# Fitting a nanobody to an anti-sigma factor antagonist

How can a binder cover a greasy patch bordered by acidic side chains? Nonpolar surface favors burial, whereas carboxylates need new polar partners when they lose their water. This site, on an anti-sigma factor antagonist from unclassified Candidatus Margulisiibacteriota, presents both.

Target sequence, possibly one domain of the protein: MKNVTTTKKGSVIIMAIDGDIEFDDSIQLNETFNTIIKKDSAKIVLDLKDCNYIDSSGLGALVEGLKATQKANGDLRLCHLNEDFQEILMMTRIIKYFQVFDSLDDAINSF

Starting nanobody: QVQLVESGGGLVQAGGSLRLSCAASGYTLSDRWMGWFRQAPGKEREGVAAMDPSGSFTLYADSVKGRFTISRDKGKNTVYLQMDSLKPEDTATYYCAAPGARSSYGRGAQWGQGTQVTVSS

The two are predicted to dock like this:
């Protein structure tokens, strides 16, 4: 994971992930979710346009982020999944817990 | 090109067992998630079992947990699905898949042609 870029549109926080999510990236991801929820908003869009792979610890971080946002009366929503990333979520059976969108605008406007 | 070939399907009575194999060519299994999907007629394809690239992390659908075991043989570049205590509800075409490489050049999901499993009561 080379970069995490955070931007805001209205009450929605956009986290753009650049690079694969693996190894100890899950720690940074969880810390970022928690910081955003505490300091800003529990309405988070994860933009995965530049992310092609996620390992098991990263999947755990997504699930924990989903739980944390929902506990704070928000949600963690996903956009721009490529075919590889989507199949990992389908194969591990966690895709059904997320709202997934083809575009960033659709994900933002879903809130 | 990456090729995946499923084998080991067939007709079996309820309570029986089958072992599915997925032979891979064109890449090394240790660099990829490997897993099994199944699709019954008129239903969406569903994930059944998954194994991470290291081989140490596995996941199963609740409907098959305790009955199915995913494993691999790195020497044969092959992943397996041991299916025990089979039920008629397990009837489906079973596909293996190898989504994503660990590097930034991961290719789209790779599918085998599928192998039919039919469980009679």
């Amino acid at each position: 994971m080379k970069n995490v870029t955070t931007t805001k549109k209205g009450s929605v926080i956009i986290m753009a992930i650049d690079g694969d999510i693996e190894f100890d990236d899950s720690i940074q991801l969880n810390e970022t979710f928690n910081t955003i929820i505490k300091k800003d908003s529990a309405k988070i869009v994860l933009d995965l346009k530049d992310c092609n792979y996620i390992d098991s610890s990263g999947l755990g971080a997504l699930v924990e982020g989903l739980k944390a946002t929902q506990k704070a009366n928000g949600d963690l929503r996903l956009c721009h999944l490529n075919e590889d990333f989507q199949e990992i979520l389908m194969m591990t059976r966690i895709i059904k817990y997320f709202q997934v969108f083809d575009s960033l605008d659709d994900a933002i406007n879903s809130f | 090109q990456v090729q995946l070939v499923e084998s080991g399907g067939g007709l079996v009575q309820a309570g029986g067992s089958l072992r599915l194999s997925c032979a891979a060519s064109g890449y090394t299994l240790s660099d990829r998630w490997m897993g099994w999907f199944r699709q019954a007629p008129g239903k969406e394809r569903e994930g059944v079992a998954a194994m991470d690239p290291s081989g140490s992390f596995t996941l199963y659908a609740d409907s098959v947990k305790g009955r199915f075991t995913i494993s691999r043989d790195k020497g044969k570049n092959t992943v397996y699905l041991q299916m025990d205590s089979l039920k008629p509800e397990d009837t489906a075409t079973y596909y293996c898949a190898a989504p994503g490489a660990r590097s930034s050049y991961g290719r789209g999901a790779q599918w085998g042609q599928g192998t039919q499993v039919t469980v009679s009561s």

All structures and outcomes here are computed predictions, and no binding has been measured. Numbering is sequential along each chain, without an antibody scheme. Edits are made to the nanobody, and each design is compared with the best so far, called the baseline.

## Y105G

Q: What happens when a CDR3 tyrosine becomes glycine?

A: Predicted binding is improved, and Y105G joins the baseline. Neither residue holds a steady contact, so the effect is probably indirect, perhaps through a more flexible loop. Binder S103 gains hydrogen bonds to target D20 and binder R102 settles against target E22, while binder E46 loses its salt bridge to target R93.

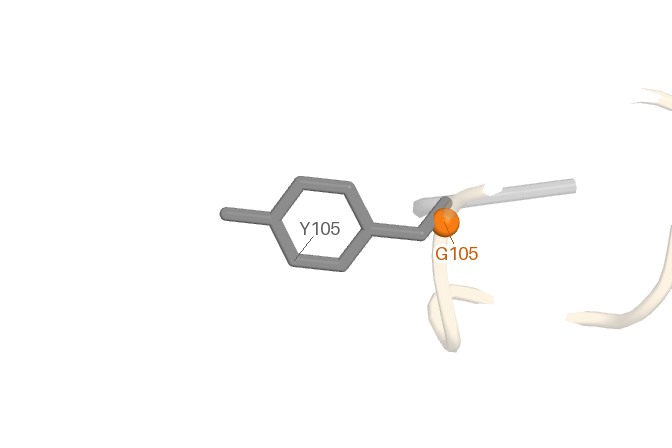
Y105G, with the old side chain gray and the new residue orange; target residues, blue in close-ups, are too distant to appear. The close-ups each come from a single predicted structure, whose polar contacts are dashed; the text follows the consensus of the predictions, so the two can differ.

## A109L

Q: How does a larger nonpolar side chain fare late in CDR3?

A: Predicted binding is greatly reduced, and the baseline stays. A109 has no lasting contact, and the leucine design cannot be placed reliably on the target, so contacts do not explain the loss.

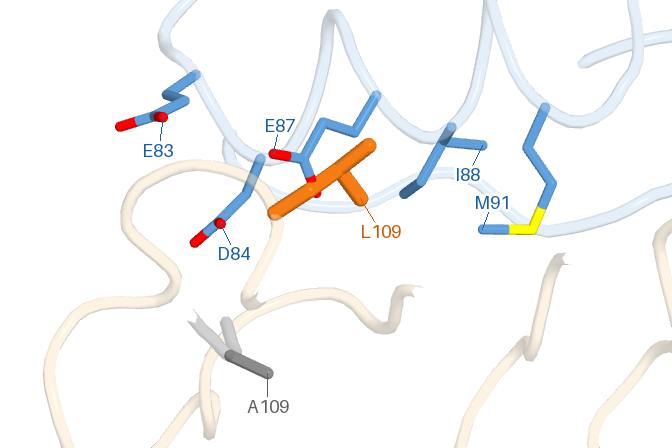
A109L overlaid on the earlier pose, near target E83, D84, E87, I88 and M91.

## G100N

Q: What does adding an amide at this CDR3 glycine do?

A: It leaves predicted binding essentially unchanged and is not kept. G100 grazes target Y53 and D84, while asparagine rests against D84 without evident benefit.

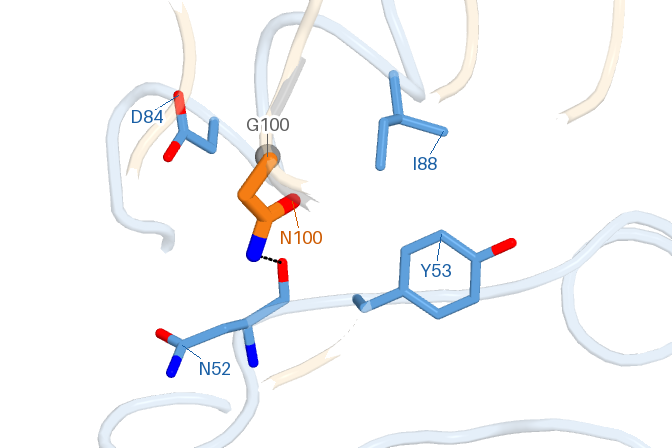
G100N beside target N52, Y53, D84 and I88.

## P53L, R102A and G108R

Q: What if CDR2 trades proline for leucine while CDR3 loses one arginine and gains another?

A: Predicted binding is sharply reduced, and the edits are dropped. In the baseline, P53 brushes target Y53, R102 forms a salt bridge with target E22, and the G108 backbone hydrogen-bonds to target D84. Losing the bridge may matter, but no dependable pose emerges to show it.

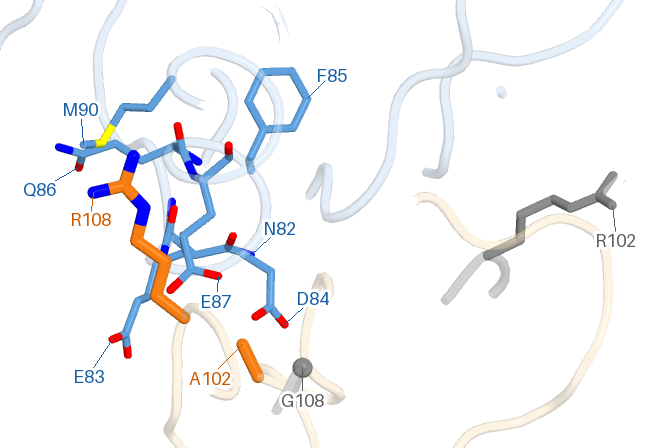
G108R and R102A overlaid on the earlier pose, with target residues including E83, D84 and E87.

## P99F, R102F and R107S

Q: How does CDR3 respond to two phenylalanines and a serine?

A: Predicted binding is greatly reduced, so the baseline stands. The pose becomes uncertain. P99 normally lies against target E87, I88 and M91, where a large ring may not fit. The design also gives up positive charge near target acids: R102 pairs with E22, and R107 skims E83 and D84.

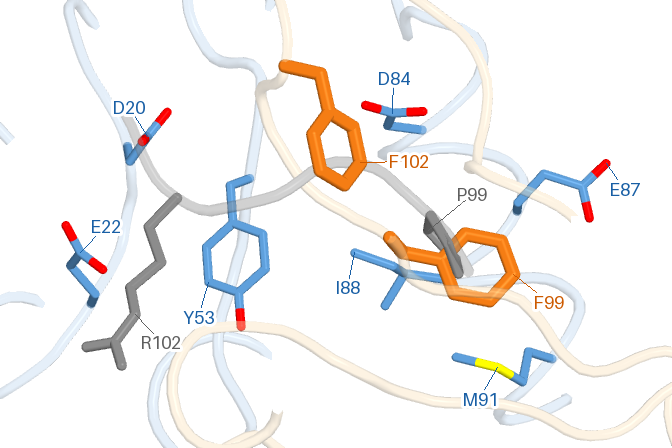
P99F and R102F with target D20, E22, Y53, D84, E87, I88 and M91.

## G100L, R102V and S103N

Q: What comes of two branched side chains and an asparagine in CDR3?

A: The result is much reduced predicted binding, and nothing is kept. The edits add bulk at G100 and replace the binder's partners for target E22 and D20. With no trustworthy pose, their effects cannot be separated.

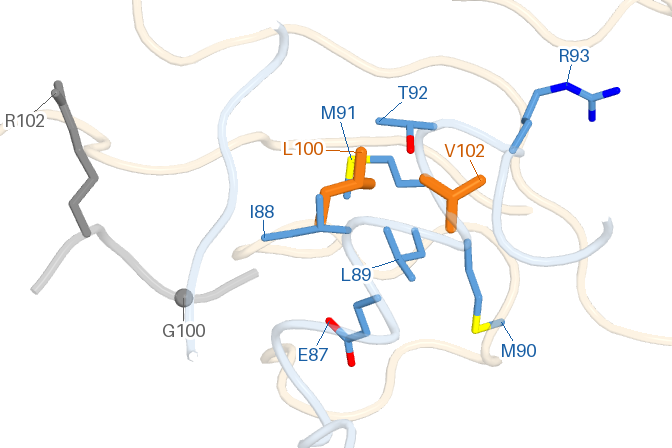
G100L and R102V overlaid on the earlier pose, with target residues E87 through R93.

## G106D

Q: What does an extra negative charge in CDR3 do?

A: Predicted binding is about unchanged, and glycine stays. Its faint touch on target D84 disappears. Binder S103 loses its bonds to target D20, binder R102 loses its packing against target E22, and binder E46 regains target R93. This reverses the contact changes of Y105G at no clear cost, so they alone probably do not explain that gain.

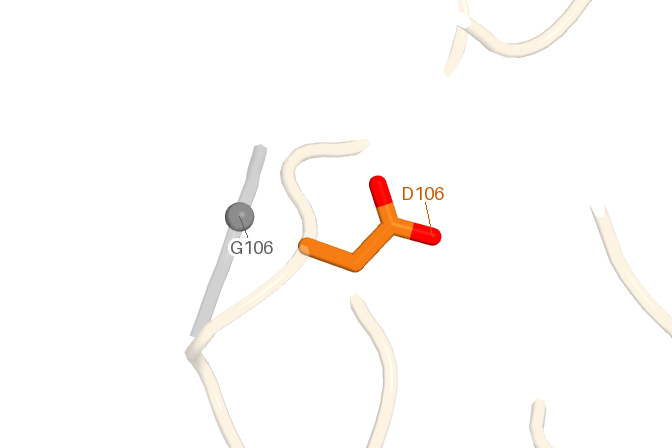
G106D, with no target residue near enough to draw.

## W33H

Q: How does histidine compare with tryptophan in CDR1?

A: Predicted binding is greatly reduced, and tryptophan remains. W33 nestles among target Y53, D55, S56, L59, I88 and T92 and hydrogen-bonds to the backbone of target I54. Histidine yields no reliable pose, suggesting that its smaller, more polar ring cannot fill this hollow.

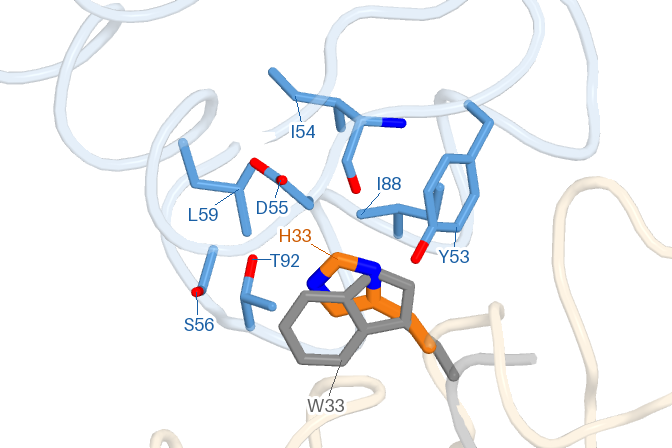
W33H among target Y53, I54, D55, S56, L59, I88 and T92.

## G108T

Q: What if this CDR3 glycine becomes threonine?

A: With predicted binding effectively unchanged, the edit is not adopted. A backbone hydrogen bond to target D84 gives way to contact with target E83. Binder E46 regains its bridge to target R93 while binder W111 leaves target E87, and these changes may cancel.

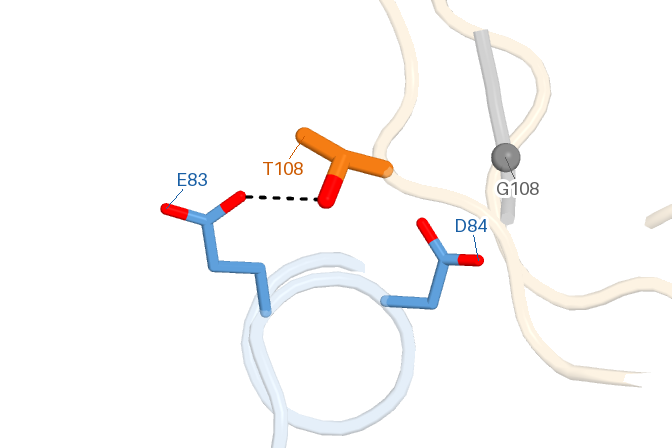
G108T beside target E83 and D84.

## G35V, L59Q and A101L

Q: What follows from one edit in each CDR?

A: Predicted binding is strongly reduced, and all three are discarded. V35 presses on target M91, Q59 reaches target R93 as well as T92, and L101 loses alanine's light touch on target Y53. The nanobody shifts, separating binder F37, F57 and A61 from target M90, S56 and R93, respectively. The local gains seem to cost the wider fit.

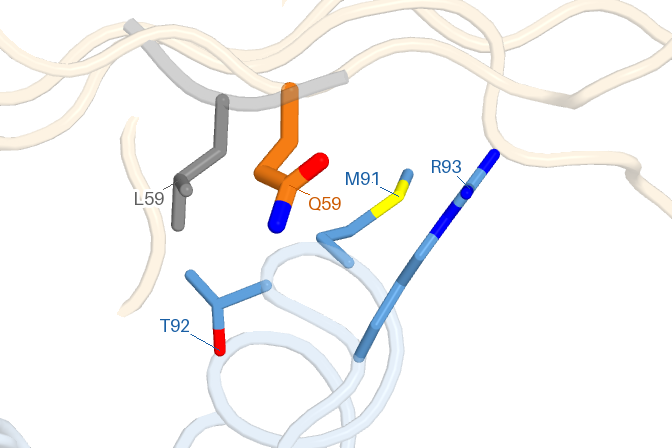
L59Q beside target M91, T92 and R93.

## G108R

Q: How does this CDR3 arginine fare alone?

A: Predicted binding is roughly unchanged, so G108 stays. In place of glycine's backbone bond, arginine forms salt bridges with target E83, D84 and E87, whose benefit may be offset by stripping water from the charges. The earlier loss with P53L and R102A is therefore unlikely to come from G108R alone.

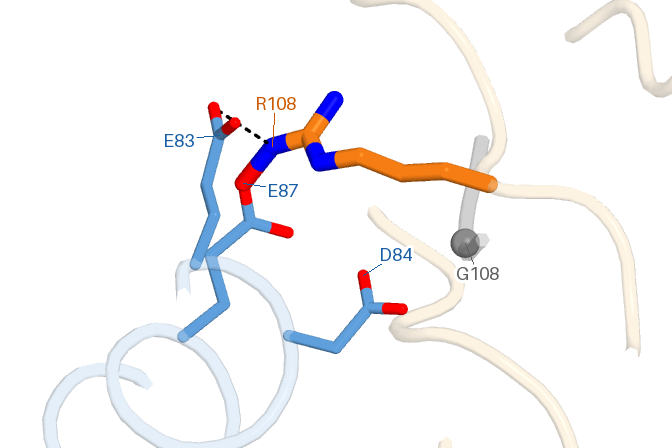
G108R with target E83, D84 and E87.

## G35F, G100V and R102Y

Q: What if glycines in CDR1 and CDR3 gain bulk while R102 becomes tyrosine?

A: Greatly reduced predicted binding leaves the baseline in place. No credible pose emerges. G35 lies near target M91 and G100 near target Y53 and D84, so crowding is plausible, as is a cost from losing the charge paired with target E22.

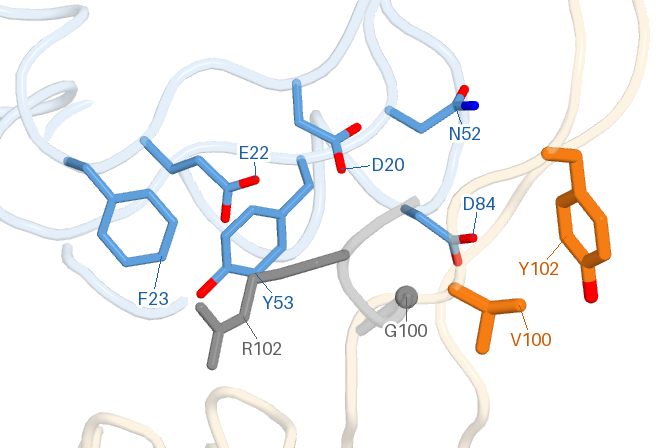
R102Y and G100V overlaid on the earlier pose, with target D20, E22, F23, N52, Y53 and D84.

## W33Q, P99A and A101M

Q: How does glutamine in CDR1 combine with alanine and methionine in CDR3?

A: Predicted binding is severely reduced, and none is retained. The pose is unresolved. Given W33H, removing tryptophan is a likely cause, though A99 also offers less surface to target I88 and M91, and M101 adds bulk near target Y53.

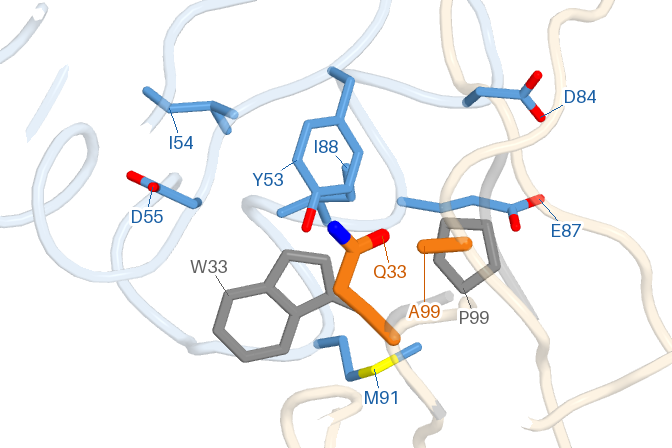
W33Q and P99A overlaid on the earlier pose, with target residues including Y53, I54, I88 and M91.

## P99V, A101S and A109L

Q: What do valine, serine and leucine do together in CDR3?

A: They improve predicted binding, and all three enter the baseline. Position 99 moves from target E87, I88 and M91 to Y53, D84 and I88. Where A101 only grazes target Y53, serine lies against it and hydrogen-bonds to target D20 and E22. L109 covers target E83, D84 and E87, with a backbone bond to D84.

Elsewhere, binder R45 forms a salt bridge with target E87 and binder D52 hydrogen-bonds to target S56, while binder R102 leaves target E22 and Y53. Since A109L alone is harmful, its companions may reshape the loop to accommodate it, but no single edit can take the credit.

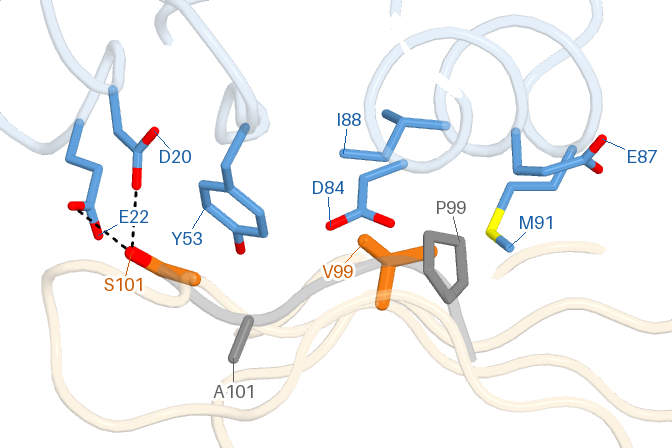
P99V and A101S with target D20, E22, Y53, D84, E87, I88 and M91.

## M34I

Q: What does a branched replacement for this CDR1 methionine do?

A: Predicted binding is practically unchanged, and methionine is retained. Both residues make only glancing contact with target M91.

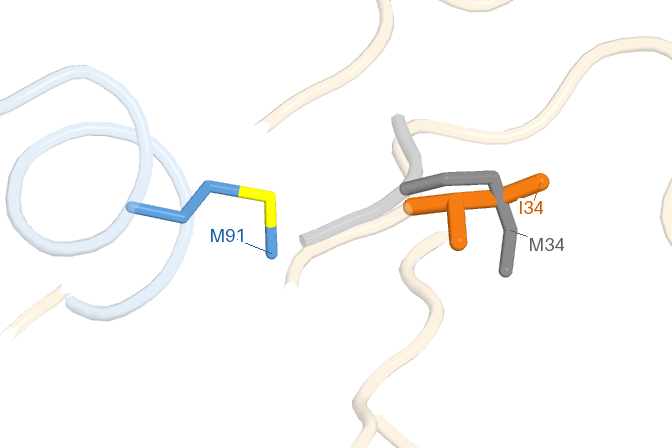
M34I near target M91.

## L109N

Q: What if the CDR3 leucine becomes a polar residue of similar size?

A: Predicted binding is reduced, so leucine stays. Asparagine hydrogen-bonds to the backbone of target E83 and still touches E87, but loses D84. Binder V99 slides from target Y53 toward E87 and M91, and binder D52 releases target S56. In this loop, leucine's broader coverage appears worth more than the new bond.

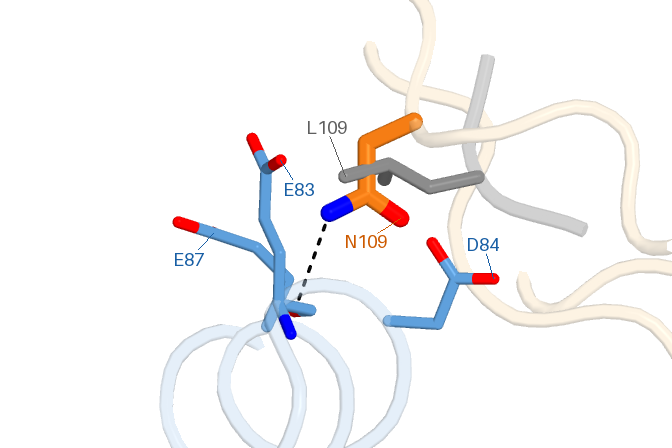
L109N beside target E83, D84 and E87.

## W33F, V99I and L109F

Q: How do three swaps among nonpolar residues in CDR1 and CDR3 fare?

A: Predicted binding is greatly reduced, and the baseline holds. No convincing pose is found. F33 lacks the ring NH that tryptophan can offer target I54, while I99 and F109 may crowd the target helix carrying D84. Any of them could be responsible.

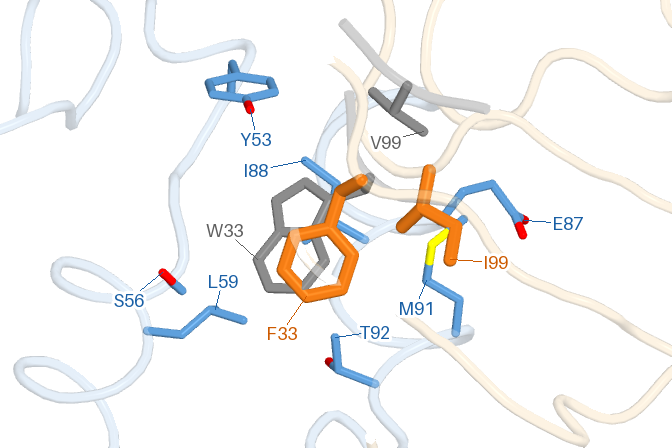
W33F and V99I overlaid on the earlier pose, with target Y53, S56, L59, E87, I88, M91 and T92.

## The resulting design

The best design carries P99V, A101S, Y105G and A109L. Its predicted binding is greatly improved over the start, and its interface is modelled with moderate confidence.

Final sequence: QVQLVESGGGLVQAGGSLRLSCAASGYTLSDRWMGWFRQAPGKEREGVAAMDPSGSFTLYADSVKGRFTISRDKGKNTVYLQMDSLKPEDTATYYCAAVGSRSSGGRGLQWGQGTQVTVSS

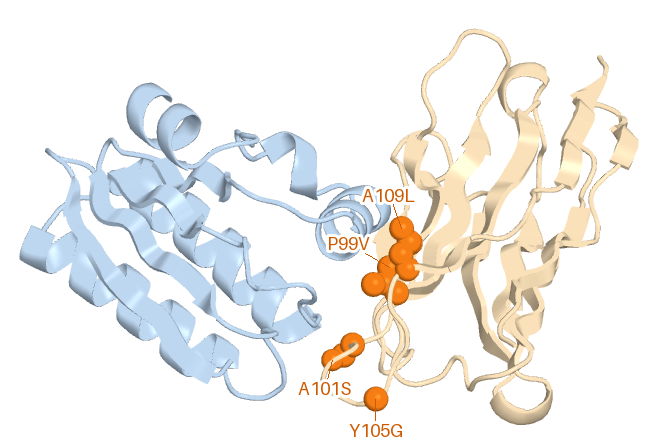
The final complex, with the target pale blue, the binder pale orange and side chains that differ from the start as orange spheres.

## What this target wants

The predictions favor tryptophan at binder position 33, filling the hollow around target Y53, L59 and I88. Binder F37, A50 and L59 extend the nonpolar cover over target M90, M91 and T92.

In CDR3, they favor V99, S101 and L109 as a set, with glycine at 105. The aliphatic side chains lie along the target helix from E83 to I88, while the small polar S101, S103 and S104 hydrogen-bond to the target's D20 and E22 patch. Binder R45 and R102 supply positive partners for target E87 and D84.

They argue against replacing W33, introducing L109 alone, or exchanging that leucine for asparagine. Enlarging G35 and replacing R102 also look risky, although both are tried only alongside other edits. Extra salt bridges from position 108 bring no predicted gain.